Interviewer: The target is the toxin-antitoxin biofilm protein TabA from a Spirochaetales bacterium: MLLDEYKDKDKSMIFDSLDKLPFYLQHLPSLQTVMDVLGKVDLLESSPGFHNTDNPLVRYNIIDYTSVDIRNPLEIHRREADVQIVLIGEELAITAPRSESVNAGPYDEQKDAAFFDCDATMQMTLRPGLFALFFPGEPHRGNIVLKQPTVCRKVVFKLTLATD

The starting minibinder is: MSEEEEIRELAEEVLEIIKEKLKKRPDDPEYRFLKFVIKIYERSGDDPREYLRILERLLARIEEAEQ

Backbone model:
Amino acid sequence: MLLDEYKDKDKSMIFDSLDKLPFYLQHLPSLQTVMDVLGKVDLLESSPGFHNTDNPLVRYNIIDYTSVDIRNPLEIHRREADVQIVLIGEELAITAPRSESVNAGPYDEQKDAAFFDCDATMQMTLRPGLFALFFPGEPHRGNIVLKQPTVCRKVVFKLTLATD
Amino acid sequence: MSEEEEIRELAEEVLEIIKEKLKKRPDDPEYRFLKFVIKIYERSGDDPREYLRILERLLARIEEAEQ
């Protein structure tokens, strides 16, 4: 049994409007913590960087950035799912099928990440009101210019799925 | 007035109904989440028709939660 890796590789990323986040609770109960943080915490006034929550399976990262036209490398995680929500600005996010991750570089245990170059097969616009959820093993990259370099803030929730 | 302005006025009416309902349970976790959702959509500058659809879905969720 792979206690430190996500076991259910049949699940696929979700891209939807933010108001529909509750419909996905039956897939991922930890989304309740995501909703609670979004409702309780003033994320626009939060400091950049990682923050803990009352749920040991959920933390979040506040990221201030300017979008850039750099589309590689993509990244994968082994233990955590990402819920990515743009709070200010807009970005392009890209993804590829899990099968593309066979060429991933060395896995960084502390970041729960590995990186590699590949051609993305899907892209989506992330802007306020939308969310993207990437499961472990799914290649993704964000912070990409949509129309022009844009100053942005986003929150990325990390949901630990690789447990007993 | 234009169709777009009529839609914005209807959206404002639905929004006020939502805001009054949300005041009744200010500490409810779902109501707090819905307040955040409204706040973020107000900033987006999206299509007025899509904004109205979102507000109508939010009102339906609130009414479901009141049962």

Designer: All structures and binding outcomes here are computed predictions, not experimental measurements.

Interviewer: What does F33Y do in the binder's second helix?

Designer: Predicted affinity is about the same, so the starting design remains the parent sequence. Binder Phe33 rests against the target's nonpolar Leu21, Pro22, Met35 and Leu38. Tyrosine keeps those contacts and adds a hydrogen bond to the backbone of target Leu18, which may only repay the cost of taking its hydroxyl out of water.

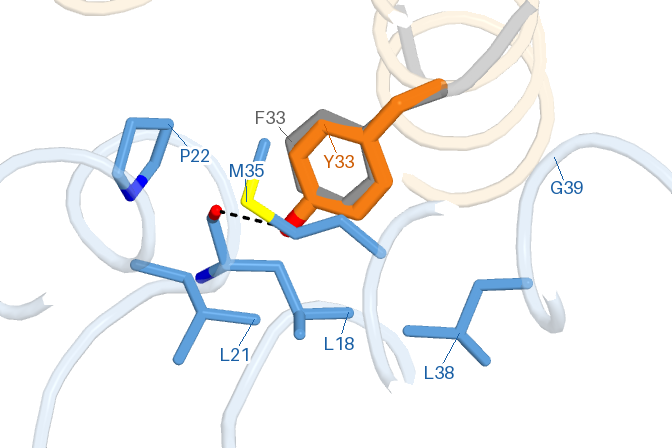
F33Y near target Leu18, Leu21, Pro22, Met35 and Leu38, with the old side chain gray, the new one orange and target residues blue. These views use one predicted model apiece and draw its polar contacts as dashes; only those that persist from model to model count as bonds in the text.

Interviewer: What about I18V+S44G, in the first and second helices?

Designer: This variant ranks better and becomes the parent sequence. Binder position 18 has no lasting target contact either way, and Gly44, like the serine before it, only grazes the loop around target Pro128. Elsewhere, binder Glu50 gains a salt bridge to target Arg127 and binder Arg61 a hydrogen bond to the backbone of target Asp19, while binder Tyr41 loses hydrogen bonds to target Leu18 and Asp19. The helices may settle differently, but neither change can be credited alone.

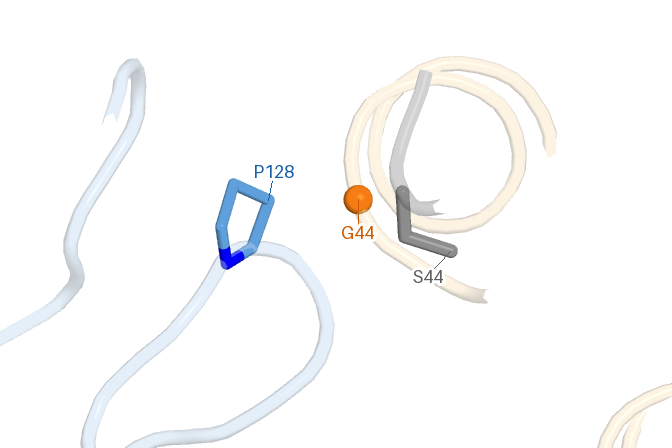
S44G beside target Pro128.

Interviewer: How does F36Y+I40V+R61V fare?

Designer: It ranks far worse and is dropped. In the parent sequence, Phe36 touches target Leu18 and Leu38, Ile40 touches target Leu87 and Pro128, and Arg61 bonds to target Asp19. The variant has no reliable docked position. Adding a hydroxyl and shortening a side chain could both weaken nonpolar packing, but that is inference.

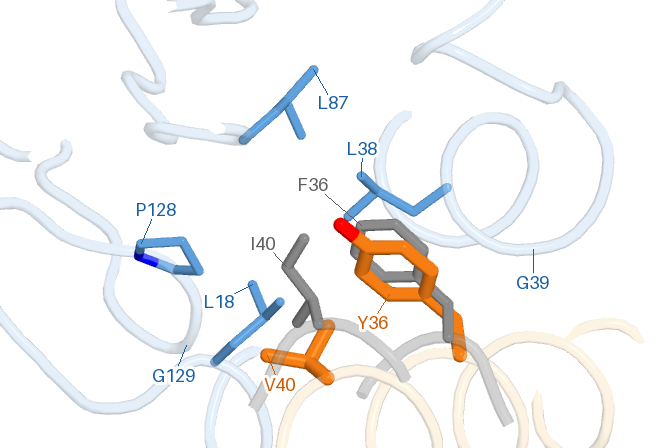
F36Y+I40V with target Leu18, Leu38, Leu87 and Pro128.

Interviewer: And L58F, in the third helix?

Designer: Predicted affinity is much lower, so Leu58 stays. Leucine only brushes target Asp19, whereas phenylalanine presses against it. Binder Phe36 loses contact with target Leu18, and binder Arg61 loses its hydrogen bond. A bulky ring beside that charged residue may push the neighboring contacts out of place.

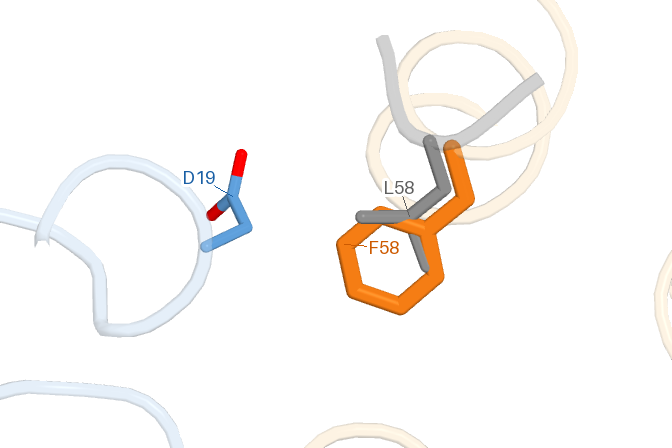
L58F beside target Asp19.

Interviewer: What happens with R32K, in the second helix?

Designer: It scores level with the parent sequence and is not kept. Both side chains lie against target Gly39. Lysine avoids arginine's close approach to the similarly charged target Lys40, but binder Arg61 loses its hydrogen bond. Either long, flexible side chain seems acceptable here.

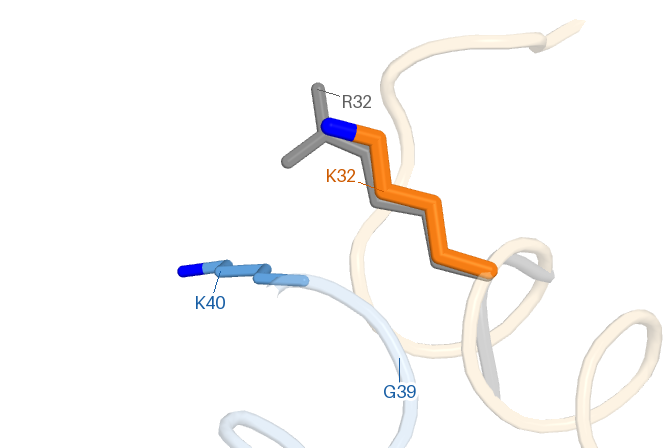
R32K near target Gly39 and Lys40.

Interviewer: Further along that helix, what does I40M do?

Designer: It is predicted to bind better and is carried forward. Methionine retains isoleucine's contacts with target Leu87 and Pro128 and also reaches target Leu18. Binder Val37 now meets that leucine too, while binder Arg43 hydrogen-bonds to the backbone of target Leu87 and leans on Pro128. A longer, unbranched side chain appears to fit this nonpolar patch more fully.

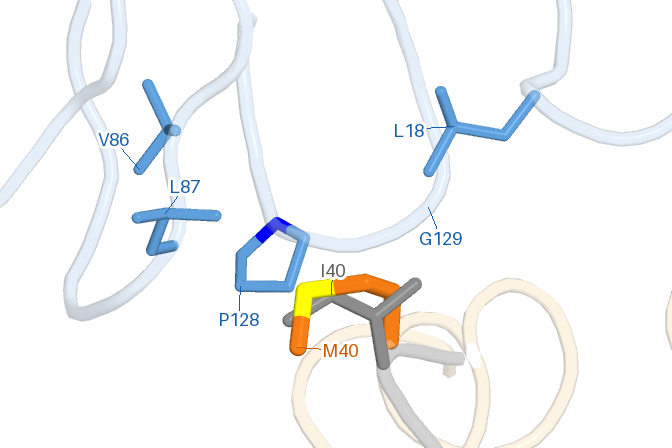
I40M among target Leu18, Val86, Leu87, Pro128 and Gly129.

Interviewer: What comes of F36Y+K39D+M40Y?

Designer: The variant scores far below the parent sequence, which stands. Binder Phe36 and Met40 both cover target Leu18 and Leu87, while binder Lys39 only skims target Leu44. No trustworthy complex emerges after the changes. Two tyrosines might crowd the shared patch, though the charge reversal at position 39 could also contribute.

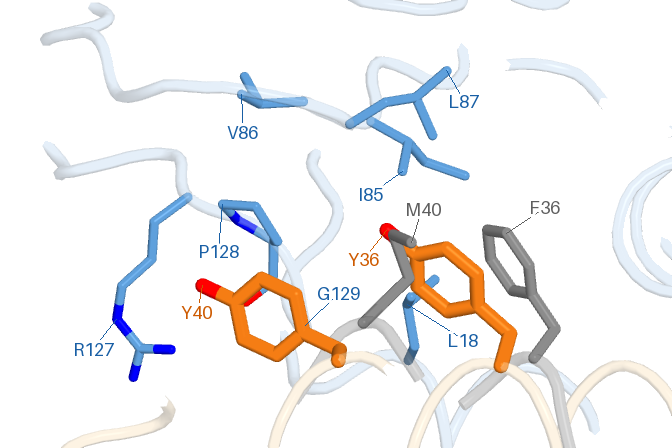
F36Y+M40Y overlaid on the parent sequence's pose, near target Leu18, Leu87 and Pro128.

Interviewer: How about R32Y?

Designer: It is predicted to bind much worse, so Arg32 remains. Tyrosine lies against target Gly39 and Lys40 but lacks the hydrogen bond that arginine now makes to the Gly39 backbone. Lysine is tolerated without that bond, so the contacts do not explain so large a drop. The rigid ring may be a poor fit.

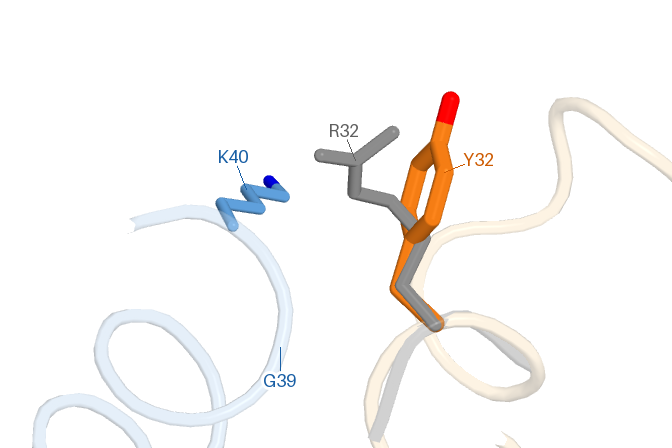
R32Y next to target Gly39 and Lys40.

Interviewer: Where does F36L+R43Y+R57K land?

Designer: It ranks far worse and is discarded. The changes remove binder Phe36's ring from the target's leucines, replace the Arg43 that bonds to target Leu87, and alter the third helix's Arg57, which forms a salt bridge with target Asp19. The variant's placement is too uncertain to tell which matters most.

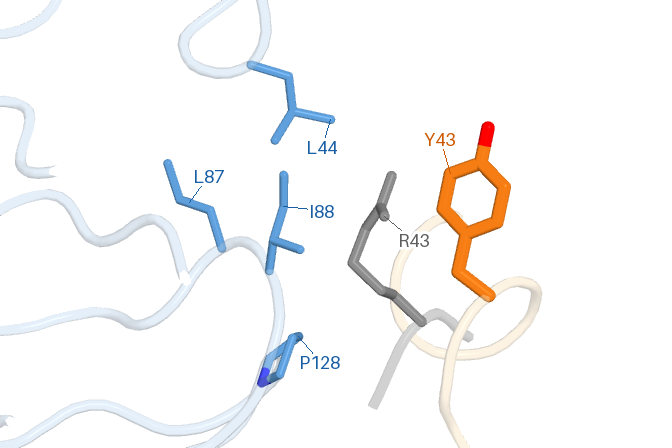
R43Y overlaid on the parent sequence's pose, near target Leu44, Leu87, Ile88 and Pro128.

Interviewer: And R32K+R49T+I54V?

Designer: Predicted affinity is essentially unchanged, and the parent sequence stays. Binder Lys32 still touches target Gly39, without the hydrogen bond. In the third helix, position 49 has no stable target contact as either residue, and Val54 meets target Asp19 as isoleucine does. Preserving that packing may be enough.

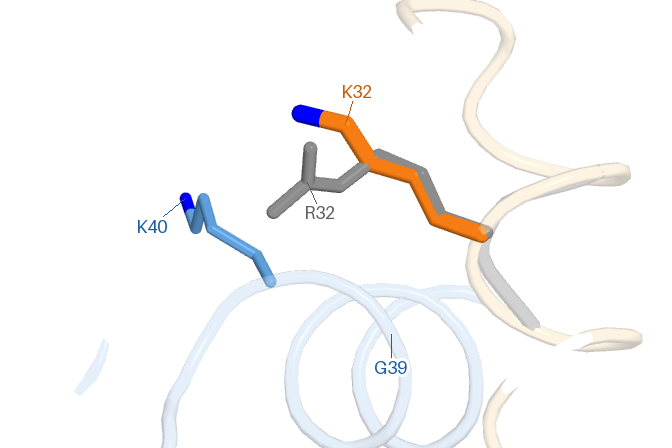
R32K with target Gly39 and Lys40.

Interviewer: What is the effect of Y41T+D46P+D47P?

Designer: Predicted affinity is higher, making this the parent sequence. Binder Tyr41 only grazes the target loop from Arg127 to Gly129, and threonine just brushes Gly129. In the binder's loop, Pro46 lightly touches target Arg127 and Pro47 has no steady contact, while binder Arg57 gains a hydrogen bond to target Ser17. The prolines may stiffen the link between helices, but their effect cannot be separated from that of Y41T.

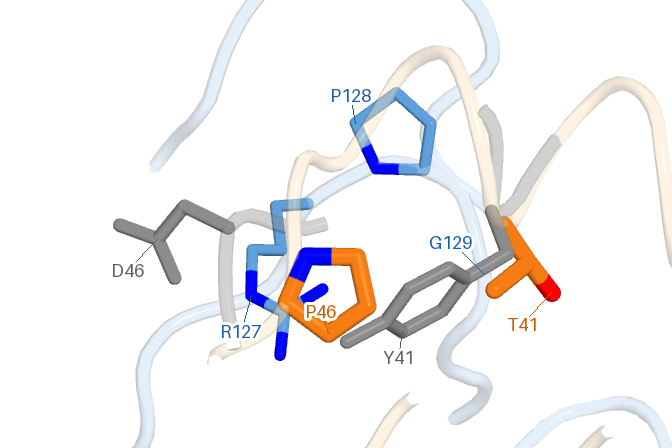
Y41T+D46P beside target Arg127, Pro128 and Gly129.

Interviewer: How does R32L+P46Y+R57Y compare?

Designer: It scores below the parent sequence and is set aside. Binder Tyr46 gains packing against target Arg127 and Gly129, plus a hydrogen bond to the latter's backbone. However, binder Leu32 cannot hydrogen-bond to target Gly39, and binder Tyr57 trades the bond to target Ser17 and the salt bridge to Asp19 for packing against Asp19 and Phe23. Binder Glu50 also loses its salt bridge. The lost polar pairings plausibly outweigh the gains.

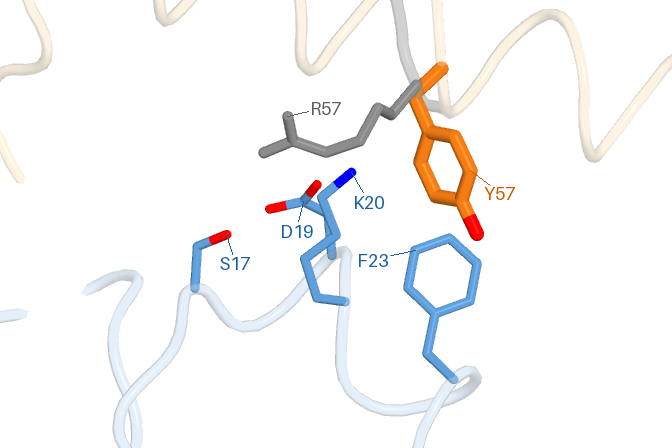
R57Y with target Ser17, Asp19, Lys20 and Phe23.

Interviewer: What does R32K do alone on this parent sequence?

Designer: It ranks about the same, so arginine is retained. Lysine keeps the packing against target Gly39 without the backbone hydrogen bond, and binder Arg57 loses its bond to target Ser17. Neither bond looks essential.

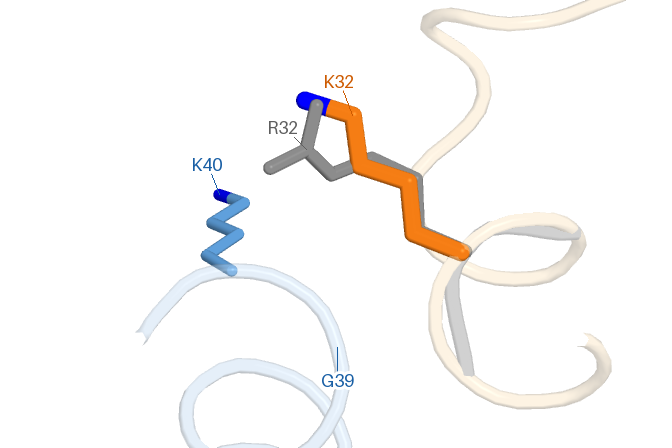
R32K alongside target Gly39 and Lys40.

Interviewer: And R61L, in the third helix?

Designer: It is predicted to bind about equally well and is not adopted. Binder Arg61 lies against target Pro22 and Phe23, whereas leucine barely reaches target Asp19. Binder Leu58 gains contact with that aspartate, and the bond to target Ser17 disappears again. The arginine's contacts seem dispensable or readily offset.

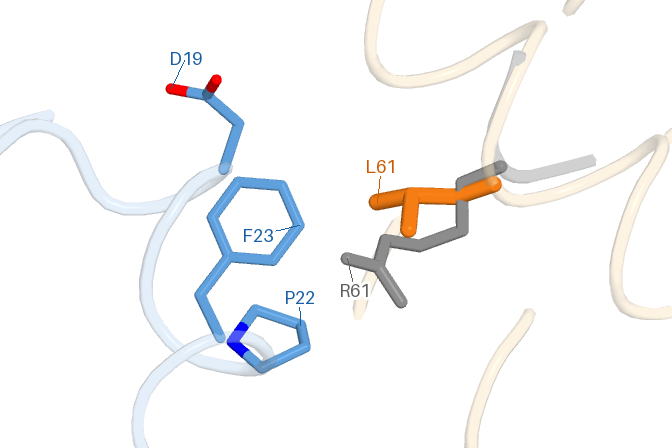
R61L near target Asp19, Pro22 and Phe23.

Interviewer: What about V37Y+M40L+P46D?

Designer: Predicted affinity is far lower, and the parent sequence is unchanged. Binder Val37 sits against target Leu18 and Asp19, beside the patch covered by binder Met40, while binder Pro46 is peripheral. Tyrosine may be too large for valine's place, and leucine may lack methionine's reach, but there is no dependable bound structure to check either idea.

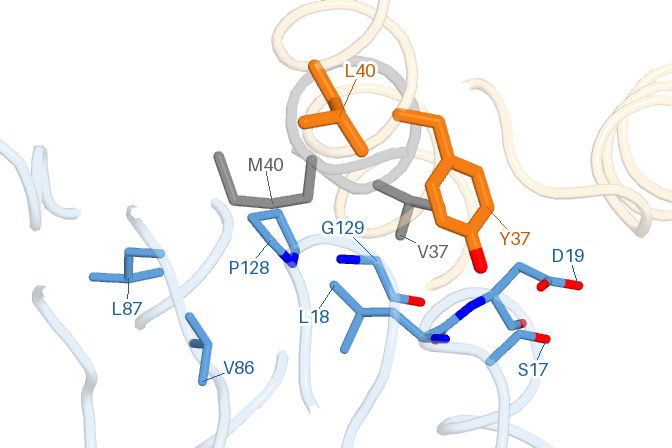
V37Y+M40L overlaid on the parent sequence's pose, near target Leu18, Asp19, Leu87 and Pro128.

Interviewer: How does M40V+R43K+I54L do?

Designer: It ranks worse and is not carried forward. Binder Val40 only skims target Leu18, Leu87 and Pro128, and binder Lys43 loses arginine's hold on the latter two. Binder Leu54 still meets target Asp19. New contacts, including a salt bridge from binder Lys39 to target Asp42, apparently do not make up for the looser fit.

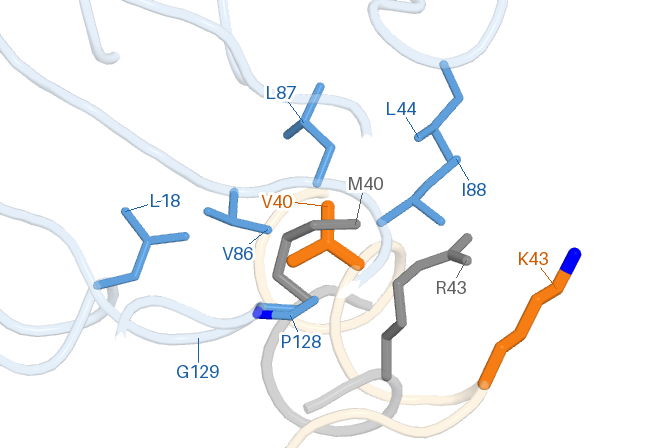
M40V+R43K with target Leu18, Leu44, Leu87 and Pro128.

Interviewer: What does P46E do in the binder's loop?

Designer: It scores on a par with the parent sequence, so Pro46 stays. Glutamate turns a glancing contact with target Arg127 into a salt bridge, and binder Met40 and Gly44 gain backbone hydrogen bonds to that target loop. But binder Glu50 loses its own bridge to Arg127, and binder Arg57 its bond to target Ser17. One glutamate seems simply to replace the other.

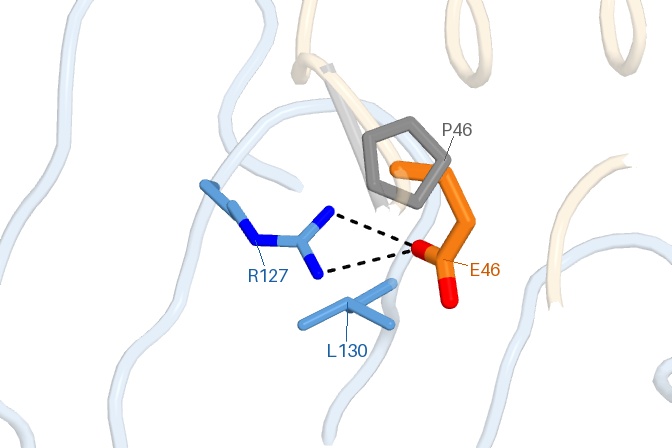
P46E near target Arg127 and Leu130.

Interviewer: Which design is best overall?

Designer: The one carrying I18V+I40M+Y41T+S44G+D46P+D47P, which ranks far better than the start and has a confidently predicted interface: MSEEEEIRELAEEVLEIVKEKLKKRPDDPEYRFLKFVIKMTERGGPPPREYLRILERLLARIEEAEQ

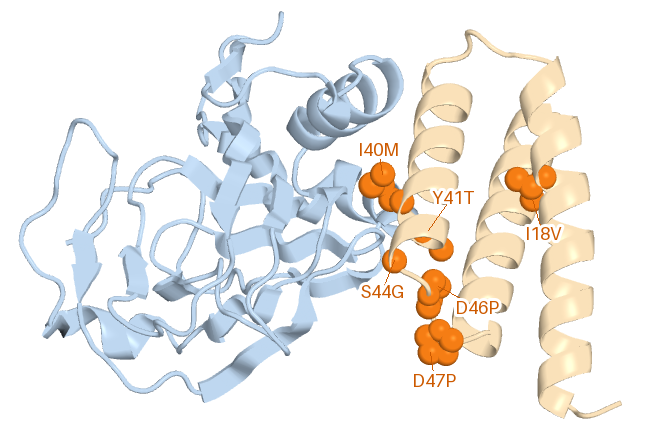
The whole final complex, with the target pale blue, the binder pale orange and side chains that differ from the start as orange spheres.

Interviewer: What does this target want from a binder?

Designer: The predictions favor a nonpolar face on the binder's second helix. Phe33 covers target Leu21, Pro22, Met35 and Leu38, and tyrosine serves equally there. Phe36, a compact Val37 and a long, flexible Met40 gather around target Leu18, with Met40 extending to target Leu87 and Pro128. That methionine is the only gain traced to a single change.

Around this face, the favored design pairs binder Arg43 with the backbone of target Leu87, binder Arg57 with target Asp19, and a binder glutamate with target Arg127. Binder position 32 suits arginine or lysine, while position 61 also accepts leucine. Small residues at 41 and 44 and prolines at 46 and 47 are favored, though only as parts of combined changes.

The predictions argue against tyrosine at binder position 32 and phenylalanine at 58. Combinations that replace Phe36, Val37, Met40, Arg43 or Arg57 also rank worse, although the blame cannot be assigned individually. Extra hydrogen bonds do not by themselves ensure higher predicted affinity.